The starting design, a 91-residue minibinder, lay with its first helix against a helical face of an ABM domain-containing protein from Bacillales. All structures and binding outcomes described here were computed, and none was measured in an experiment.

Target sequence: MSALITMALYQPHEGKEEQLNEVLRNHIKTLEAENLITSREPIRARAANGTVIEIFEWRSEQAKDAAHESPGVMRVWNEIMEIAEIKSLSSLGEANHPFPNFAPYTV

Starting binder sequence: LGLFANPDLDLEGLSDDEAFDAVRRAFMYVAQNGVSLREAFRRMGIAPQHDRLLRRVRRSARLRRAVRERFGRYDEPVTQAFVRELLGEAQ

The two are predicted to dock like this:
Amino acid sequence: MSALITMALYQPHEGKEEQLNEVLRNHIKTLEAENLITSREPIRARAANGTVIEIFEWRSEQAKDAAHESPGVMRVWNEIMEIAEIKSLSSLGEANHPFPNFAPYTV
Amino acid sequence: LGLFANPDLDLEGLSDDEAFDAVRRAFMYVAQNGVSLREAFRRMGIAPQHDRLLRRVRRSARLRRAVRERFGRYDEPVTQAFVRELLGEAQ
Repeated sequence: MSALITMALYQPHEGKEEQLNEVLRNHIKTLEAENLITSREPIRARAANGTVIEIFEWRSEQAKDAAHESPGVMRVWNEIMEIAEIKSLSSLGEANHPFPNFAPYTV
Repeated sequence: LGLFANPDLDLEGLSDDEAFDAVRRAFMYVAQNGVSLREAFRRMGIAPQHDRLLRRVRRSARLRRAVRERFGRYDEPVTQAFVRELLGEAQ
């Protein structure tokens, strides 16, 4: 089974930036607790338009699919969807740069 | 396993919270895997009875409003297509 890397993009609704930060404090911890991701250190970044990027490694495609059936993971994802829009990479202006740069983002 | 572990589940009789939970799960399948709404329903184990869920959502002004409030303020094309298909809007 092969690991895979995901880039997840969350653009917080206006005025929800701090709430998104608070929710994201638990996202990776929840995935770790359910043994869904590897020990590779996640990376968090922020785009110029305020979109937050989380980069992390699923243990396998099966682990990624199993996350949909986890009440704990779905609770976190539902909280994110309350306060942010899930975005594509192409939504970022940085996507037009061969070497895009992002600010570090801390939770 | 939630909503989909029960083969006798009455999708039209779901509470508003249960129906909206199913909508959110379908969205995550679409967003994370790049699959159609029909394929998302198949993976959730409710095809072909998913038309009953769609009717339940479409008949409720409260649920239609909730869907538009949660997803309809997005300008992301995948999300816009999801909302149109879920609510049965042609355009």

Binder Phe27 and Met28 covered a nonpolar patch formed by target Trp77, Met81 and Ile86, while binder Gln32 and Asn33 hydrogen-bonded to target His68 and Lys64, respectively. A binder loop carrying Tyr74 and Glu76 followed the target from Glu85 to Ser88. Each candidate was made from, and compared with, the best binder so far, called the baseline.

## Candidate 1

Tyr74→Arg replaced a loop ring that rested against target His13 and Glu85. The variant was predicted to bind worse. It could not be placed confidently, so no contacts explained why arginine fared poorly near an acidic partner.

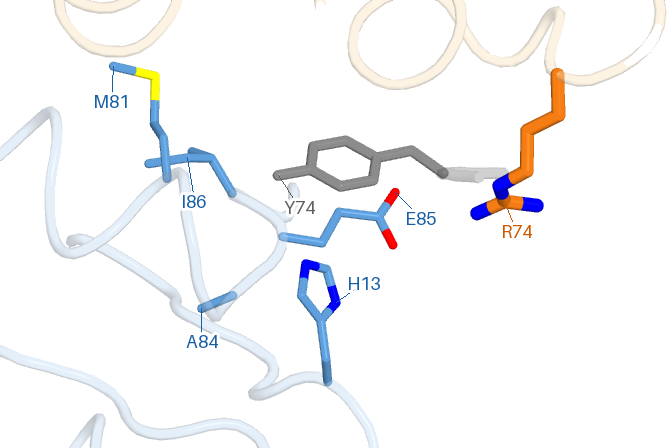
Tyr74→Arg overlaid on the earlier pose, with the old side chain gray, the new one orange and target residues, including His13 and Glu85, blue. Here and below, any dashes link polar atoms that lie close in one sampled model; a bond that most other predictions lack is treated as absent in the text.

## Candidate 2

Arg73→Trp altered a loop residue with no stable target partner. No effect on affinity was expected. The tryptophan reached target His13, and binder Met28 met target Ile86. These gains may have been offset, since binder Glu76 approached the like-charged target Glu85 and binder Gln32 lost its packing against target His68.

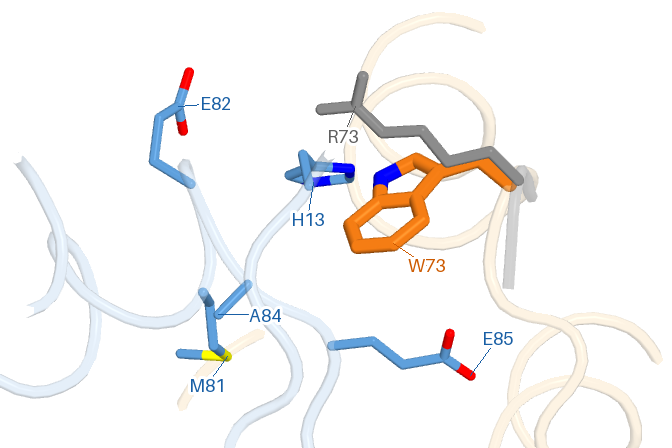
Arg73→Trp beside target His13 and Glu85.

## Candidate 3

Asp21→Asn, Gln32→Tyr and Glu76→Pro came together. On the target, the aspartate had grazed Asn78, the glutamine had engaged His68 and Trp77, and the glutamate had touched Lys87 and hydrogen-bonded to Ser88. The predicted effect on binding was strongly unfavorable. No reliable pose emerged. Disrupted hydrogen bonds in both helix and loop were a plausible cause.

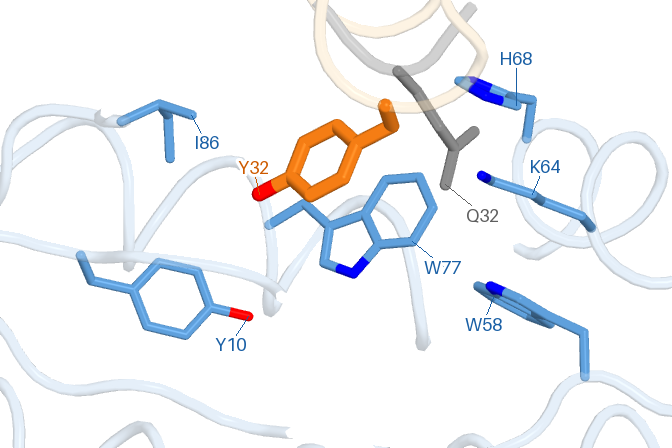
Gln32→Tyr among target Lys64, His68 and Trp77.

## Candidate 4

Arg24→Lys, Arg70→Glu and Phe71→Leu changed residues around target Met81, which the phenylalanine only brushed. Arg24 also touched target Asn78, and Arg70 formed a salt bridge with target Glu82. Modelled binding afterward was weaker. Lys24 kept only Met81, and the other two made no lasting contact. Replacing a salt bridge with like charges probably hurt, despite new packing elsewhere, but that mutation was not isolated.

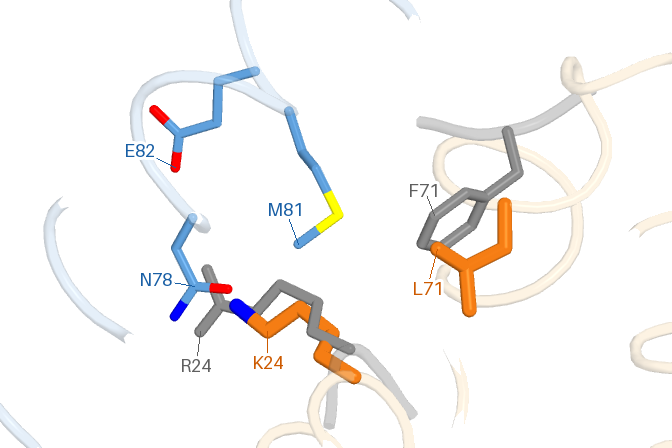
Arg24→Lys and Phe71→Leu near target Asn78, Met81 and Glu82.

## Candidate 5

Arg25→Gln, Ala31→Met and Tyr74→Ser were combined. Arg25 had hydrogen-bonded to the backbone of target His68 and touched target Met74, Ala31 had no regular partner, and Tyr74 lay against target His13 and Glu85. The computed result was a gain over the baseline, and all three were carried forward. Gln25 preserved the arginine's contacts, Met31 found no stable partner, and Ser74 hydrogen-bonded to Glu85. A small hydroxyl donor may have suited that carboxylate, although the credit could not be divided.

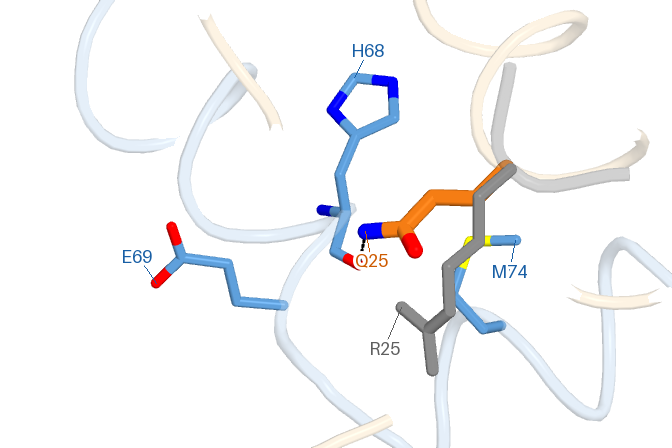
Arg25→Gln beside target His68, Glu69 and Met74.

## Candidate 6

Gln25→Asn, Asn33→Tyr and Ser74→Lys replaced the hydrogen-bond partners of target His68, Lys64 and Glu85, respectively. In the prediction, the set appeared to hurt binding severely. The binder's placement became uncertain, perhaps because several polar anchors were disturbed at once.

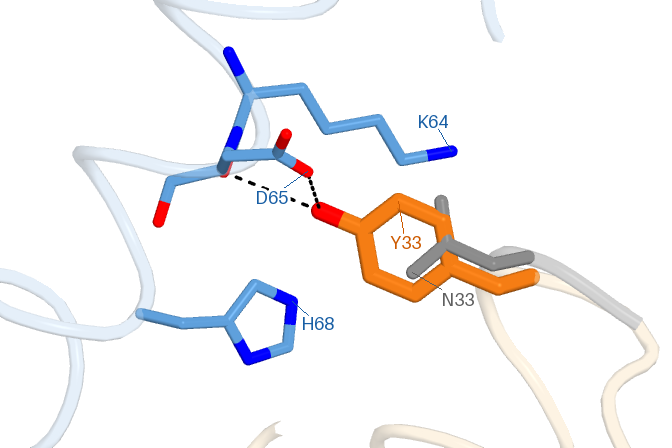
Asn33→Tyr near target Lys64, Asp65 and His68.

## Candidate 7

Asn33→Tyr was then made alone, replacing an amide that hydrogen-bonded to target Lys64. This variant was predicted to bind about as well as the baseline and was not kept. The tyrosine lay against target Lys64 and His68, hydrogen-bonding to the Lys64 backbone and to both backbone and side chain of target Asp65. Binder Arg43, however, lost its salt bridge to Asp65, suggesting an even trade. The preceding loss therefore probably involved the other mutations.

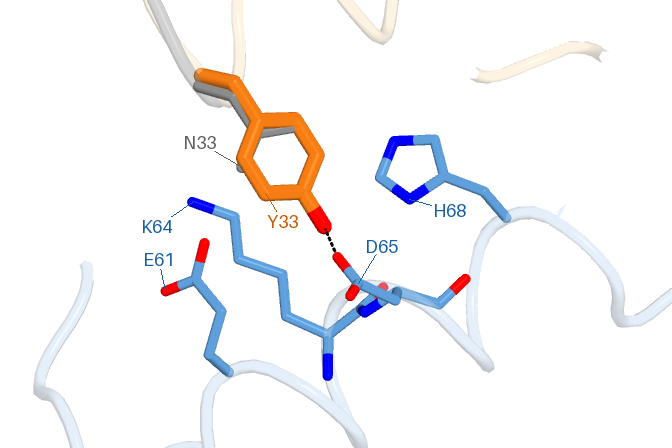
Asn33→Tyr with target Glu61, Lys64, Asp65 and His68.

## Candidate 8

Arg24→His, Asn33→Gln and Glu76→Arg changed residues that, in order, formed a salt bridge with target Glu82, hydrogen-bonded to target Lys64, and held target Lys87 and Ser88. The expected effect on affinity was highly detrimental. No trustworthy pose was found. An arginine in place of Lys87's salt-bridge partner could have caused repulsion, though the other mutations may have contributed.

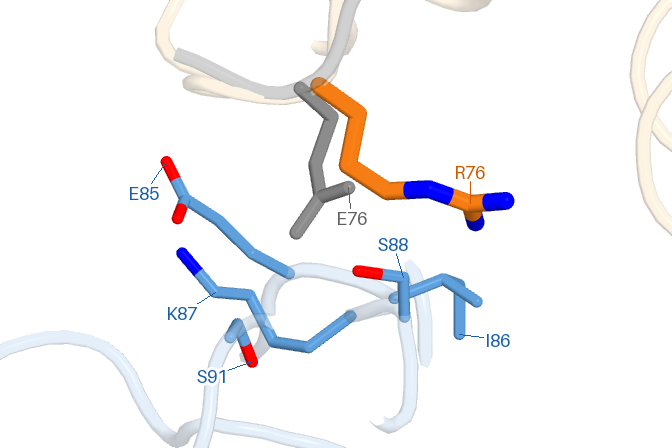
Glu76→Arg beside target Lys87 and Ser88.

## Candidate 9

Tyr29→Asn removed a first-helix ring that leaned on target His68. Its predicted effect on binding was negligible, and tyrosine stayed. The asparagine still touched His68 and added a hydrogen bond to it, which may have compensated for its smaller surface.

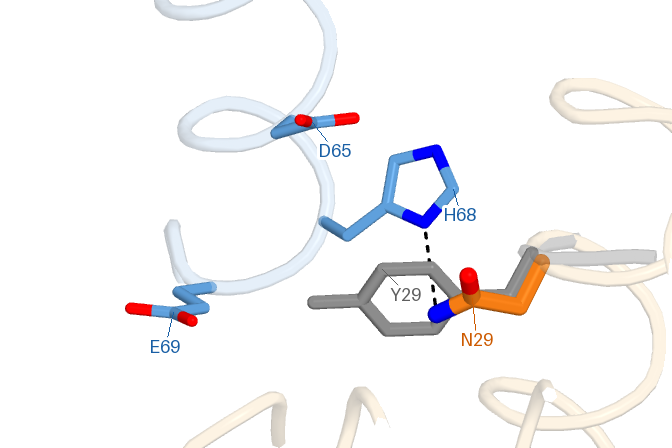
Tyr29→Asn near target Asp65, His68 and Glu69.

## Candidate 10

Tyr29→His, Asp75→Trp and Glu76→His altered the same ring and two loop acids, both salt-bridged to target Lys87. Computed binding was far weaker. The complex had no dependable geometry, but removing both negative charges beside that lysine offered a likely explanation.

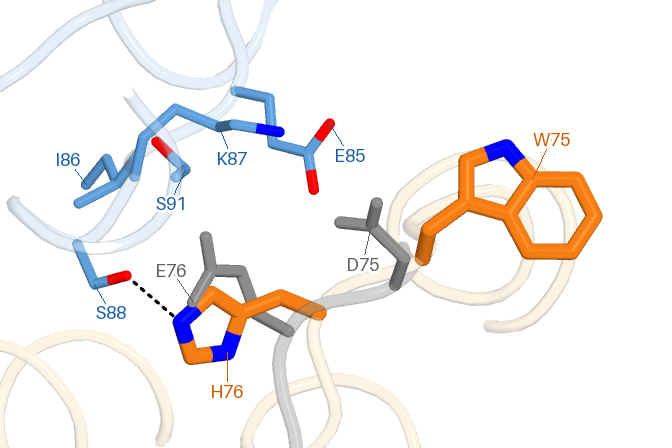
Asp75→Trp and Glu76→His near target Glu85, Lys87 and Ser88.

## Candidate 11

Arg24→Phe, Met28→Leu and Asp75→Asn were introduced together. On the target, the arginine had contacted Asn78, Met81 and Glu82, the methionine Trp77 and Met81, and the aspartate Lys87. The modelled result was parity with the baseline, which was retained. Phe24 spread over target Met74, Trp77, Asn78 and Met81, Leu28 touched target Met74 and Trp77, and Asn75 grazed target Glu85. Broader nonpolar packing may have balanced the lost salt bridges.

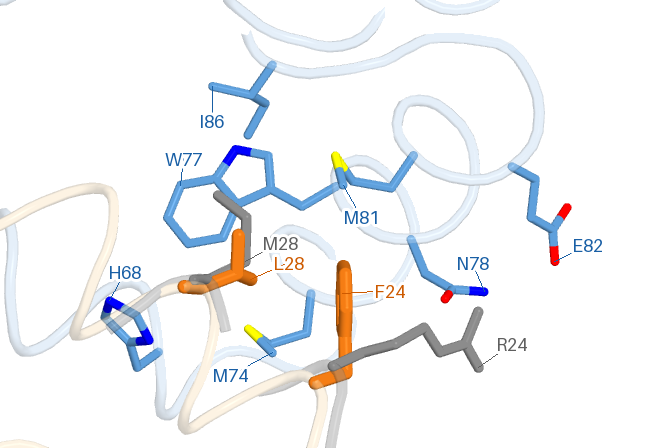
Arg24→Phe and Met28→Leu with target Met74, Trp77, Asn78 and Met81.

## Candidate 12

Arg24→Val and Phe27→Tyr changed that same arginine and a ring lying on target Met81 and Ile86. The pair appeared to help predicted binding greatly and entered the baseline. Local contacts did not explain this, since Val24 only brushed target Asn78 and Tyr27 kept just Met81. Elsewhere, binder Ala5 reached target Glu69, and binder Tyr29 packed against and hydrogen-bonded to target Asp65, while binder Gln25 lost its hydrogen bond and Arg43 its salt bridge. The binder may have settled into a better overall fit.

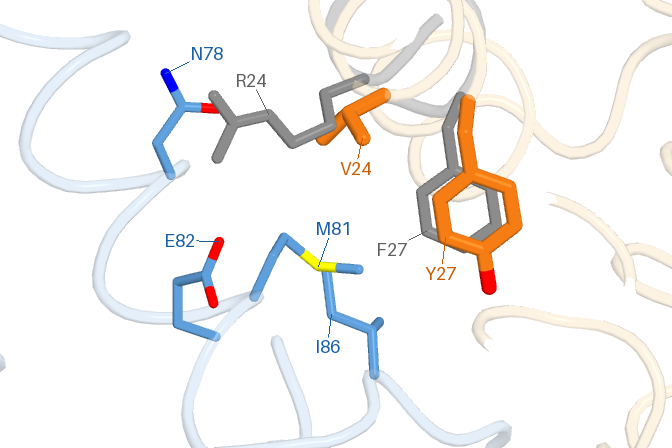
Arg24→Val and Phe27→Tyr near target Asn78, Met81, Glu82 and Ile86.

## Candidate 13

Gln25→Ser and Tyr27→Pro replaced partners of target Met74 and Met81, while Met44→Arg changed a second-helix residue resting on target Asp65 and Glu69. The variant was predicted to bind about the same and was set aside. Arg44 formed salt bridges with both acids, whereas Ser25 scarcely reached Met74 and Pro27 lost stable contact. Charge pairing may have offset reduced packing and the usual cost of proline in a helix.

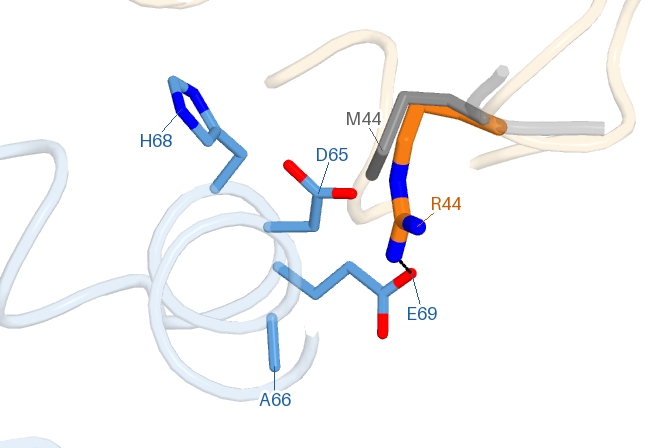
Met44→Arg beside target Asp65 and Glu69.

## Candidate 14

Met31→Ala restored the starting residue where methionine had come to rest against target Ile86. The expected effect on affinity was beneficial, and this became the baseline. Alanine hardly reached Ile86, but binder Arg70 gained a hydrogen bond to the backbone of target Met81. Less bulk may have allowed better seating in this sequence context.

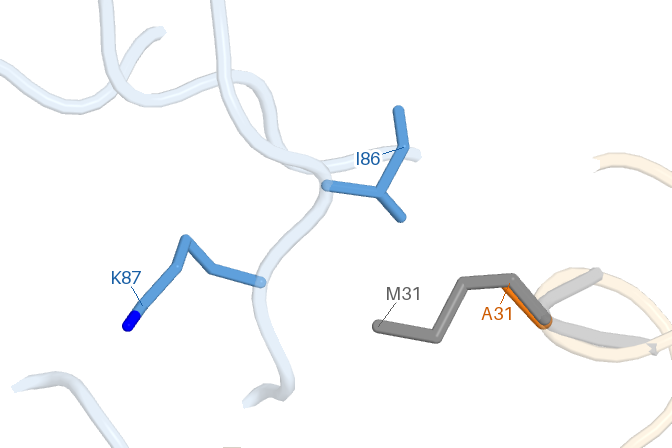
Met31→Ala near target Ile86 and Lys87.

## Candidate 15

Asp75→Thr removed a charge that paired with target Lys87 but also sat near target Glu85. The predicted effect was neutral, and aspartate remained. Threonine only skimmed both residues, so an attraction and a repulsion probably disappeared together.

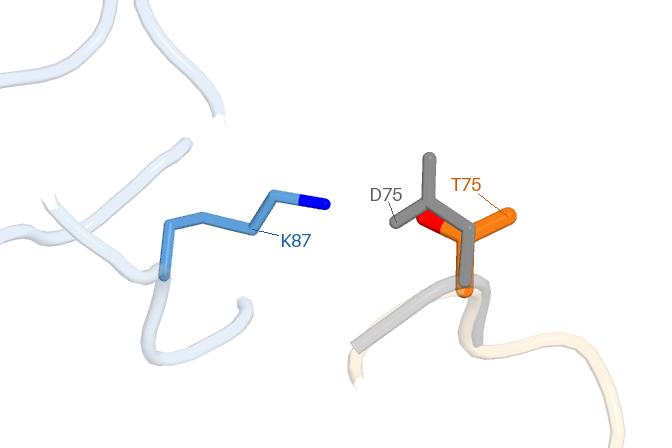
Asp75→Thr beside target Lys87.

## Candidate 16

Val24→His replaced a small branched side chain that now lay against target Met81. Modelled binding became weaker. Histidine touched target Asn78 as well as Met81, but binder Tyr29 lost its hold on target Asp65, and the packing of binder Gln32 shifted from target Trp77 to His68. The polar ring may have displaced the helix. Size alone was a doubtful explanation, since phenylalanine had been tolerated here alongside other mutations.

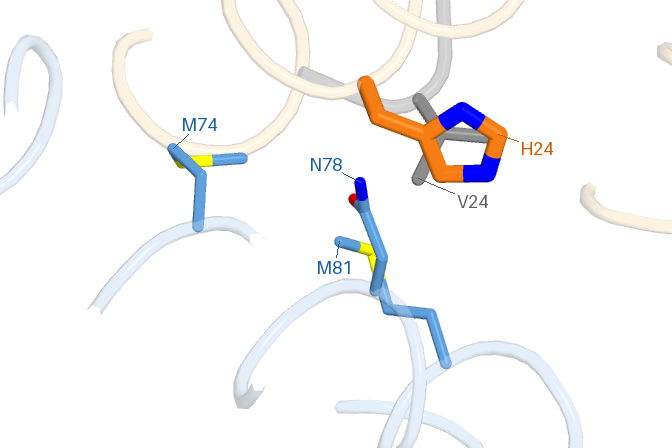
Val24→His among target Met74, Asn78 and Met81.

## Candidate 17

Gln25→Leu and Tyr29→Gln changed a residue touching target Met74 and the ring spanning target Asp65 and His68. The computed result was a large loss relative to the baseline. Leu25 kept Met74 and Gln29 kept His68, but the hydrogen bond and packing with Asp65 vanished. Binder Ala5 and Met44 also left the target's acidic patch. Disengagement there was a likely cause, though neither mutation was isolated, and asparagine had been tolerated at position 29 before that hydrogen bond formed.

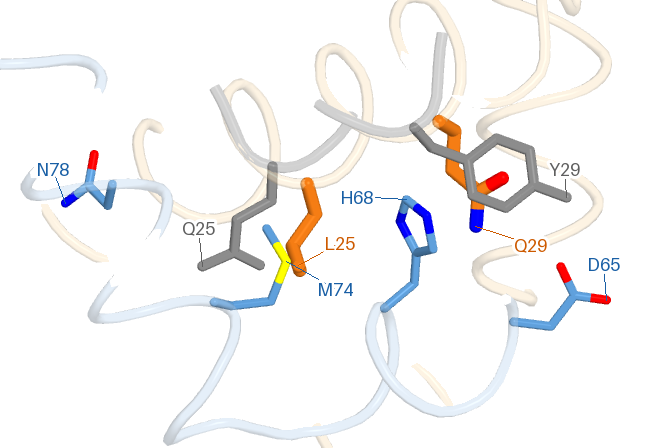
Gln25→Leu and Tyr29→Gln near target Asp65, His68 and Met74.

## The resulting interface

Candidate 14 was the best overall. Carrying Arg24→Val, Arg25→Gln, Phe27→Tyr and Tyr74→Ser, it had a confidently modelled interface and was predicted to bind far better than the start.

Final binder sequence: LGLFANPDLDLEGLSDDEAFDAVVQAYMYVAQNGVSLREAFRRMGIAPQHDRLLRRVRRSARLRRAVRERFGRSDEPVTQAFVRELLGEAQ

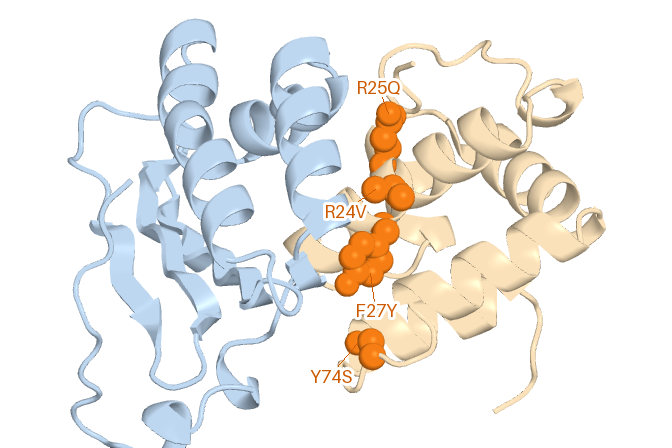
The final complex, with the target pale blue, the binder pale orange and side chains that differ from the start as orange spheres.

The predictions favored a first helix that covered target Trp77 and Met81 with nonpolar surface, supplied by binder Val24, Tyr27 and Met28, and kept position 31 small. Beside that patch they favored hydrogen-bonding side chains, with binder Tyr29, Gln32 and Asn33 facing target Asp65, His68 and Lys64, respectively. In the loop, the preferred design offered a small hydroxyl at 74 to target Glu85 and an acid at 76 to target Lys87 and Ser88. Binder positions 33, 73 and 75 each tolerated a substitution.

The predictions disfavored histidine at 24, arginine at 74 and changes that released target Asp65 and Glu69. Every candidate that replaced binder Glu76 was also predicted to bind far worse, always alongside other mutations, which made keeping that acid the cautious choice.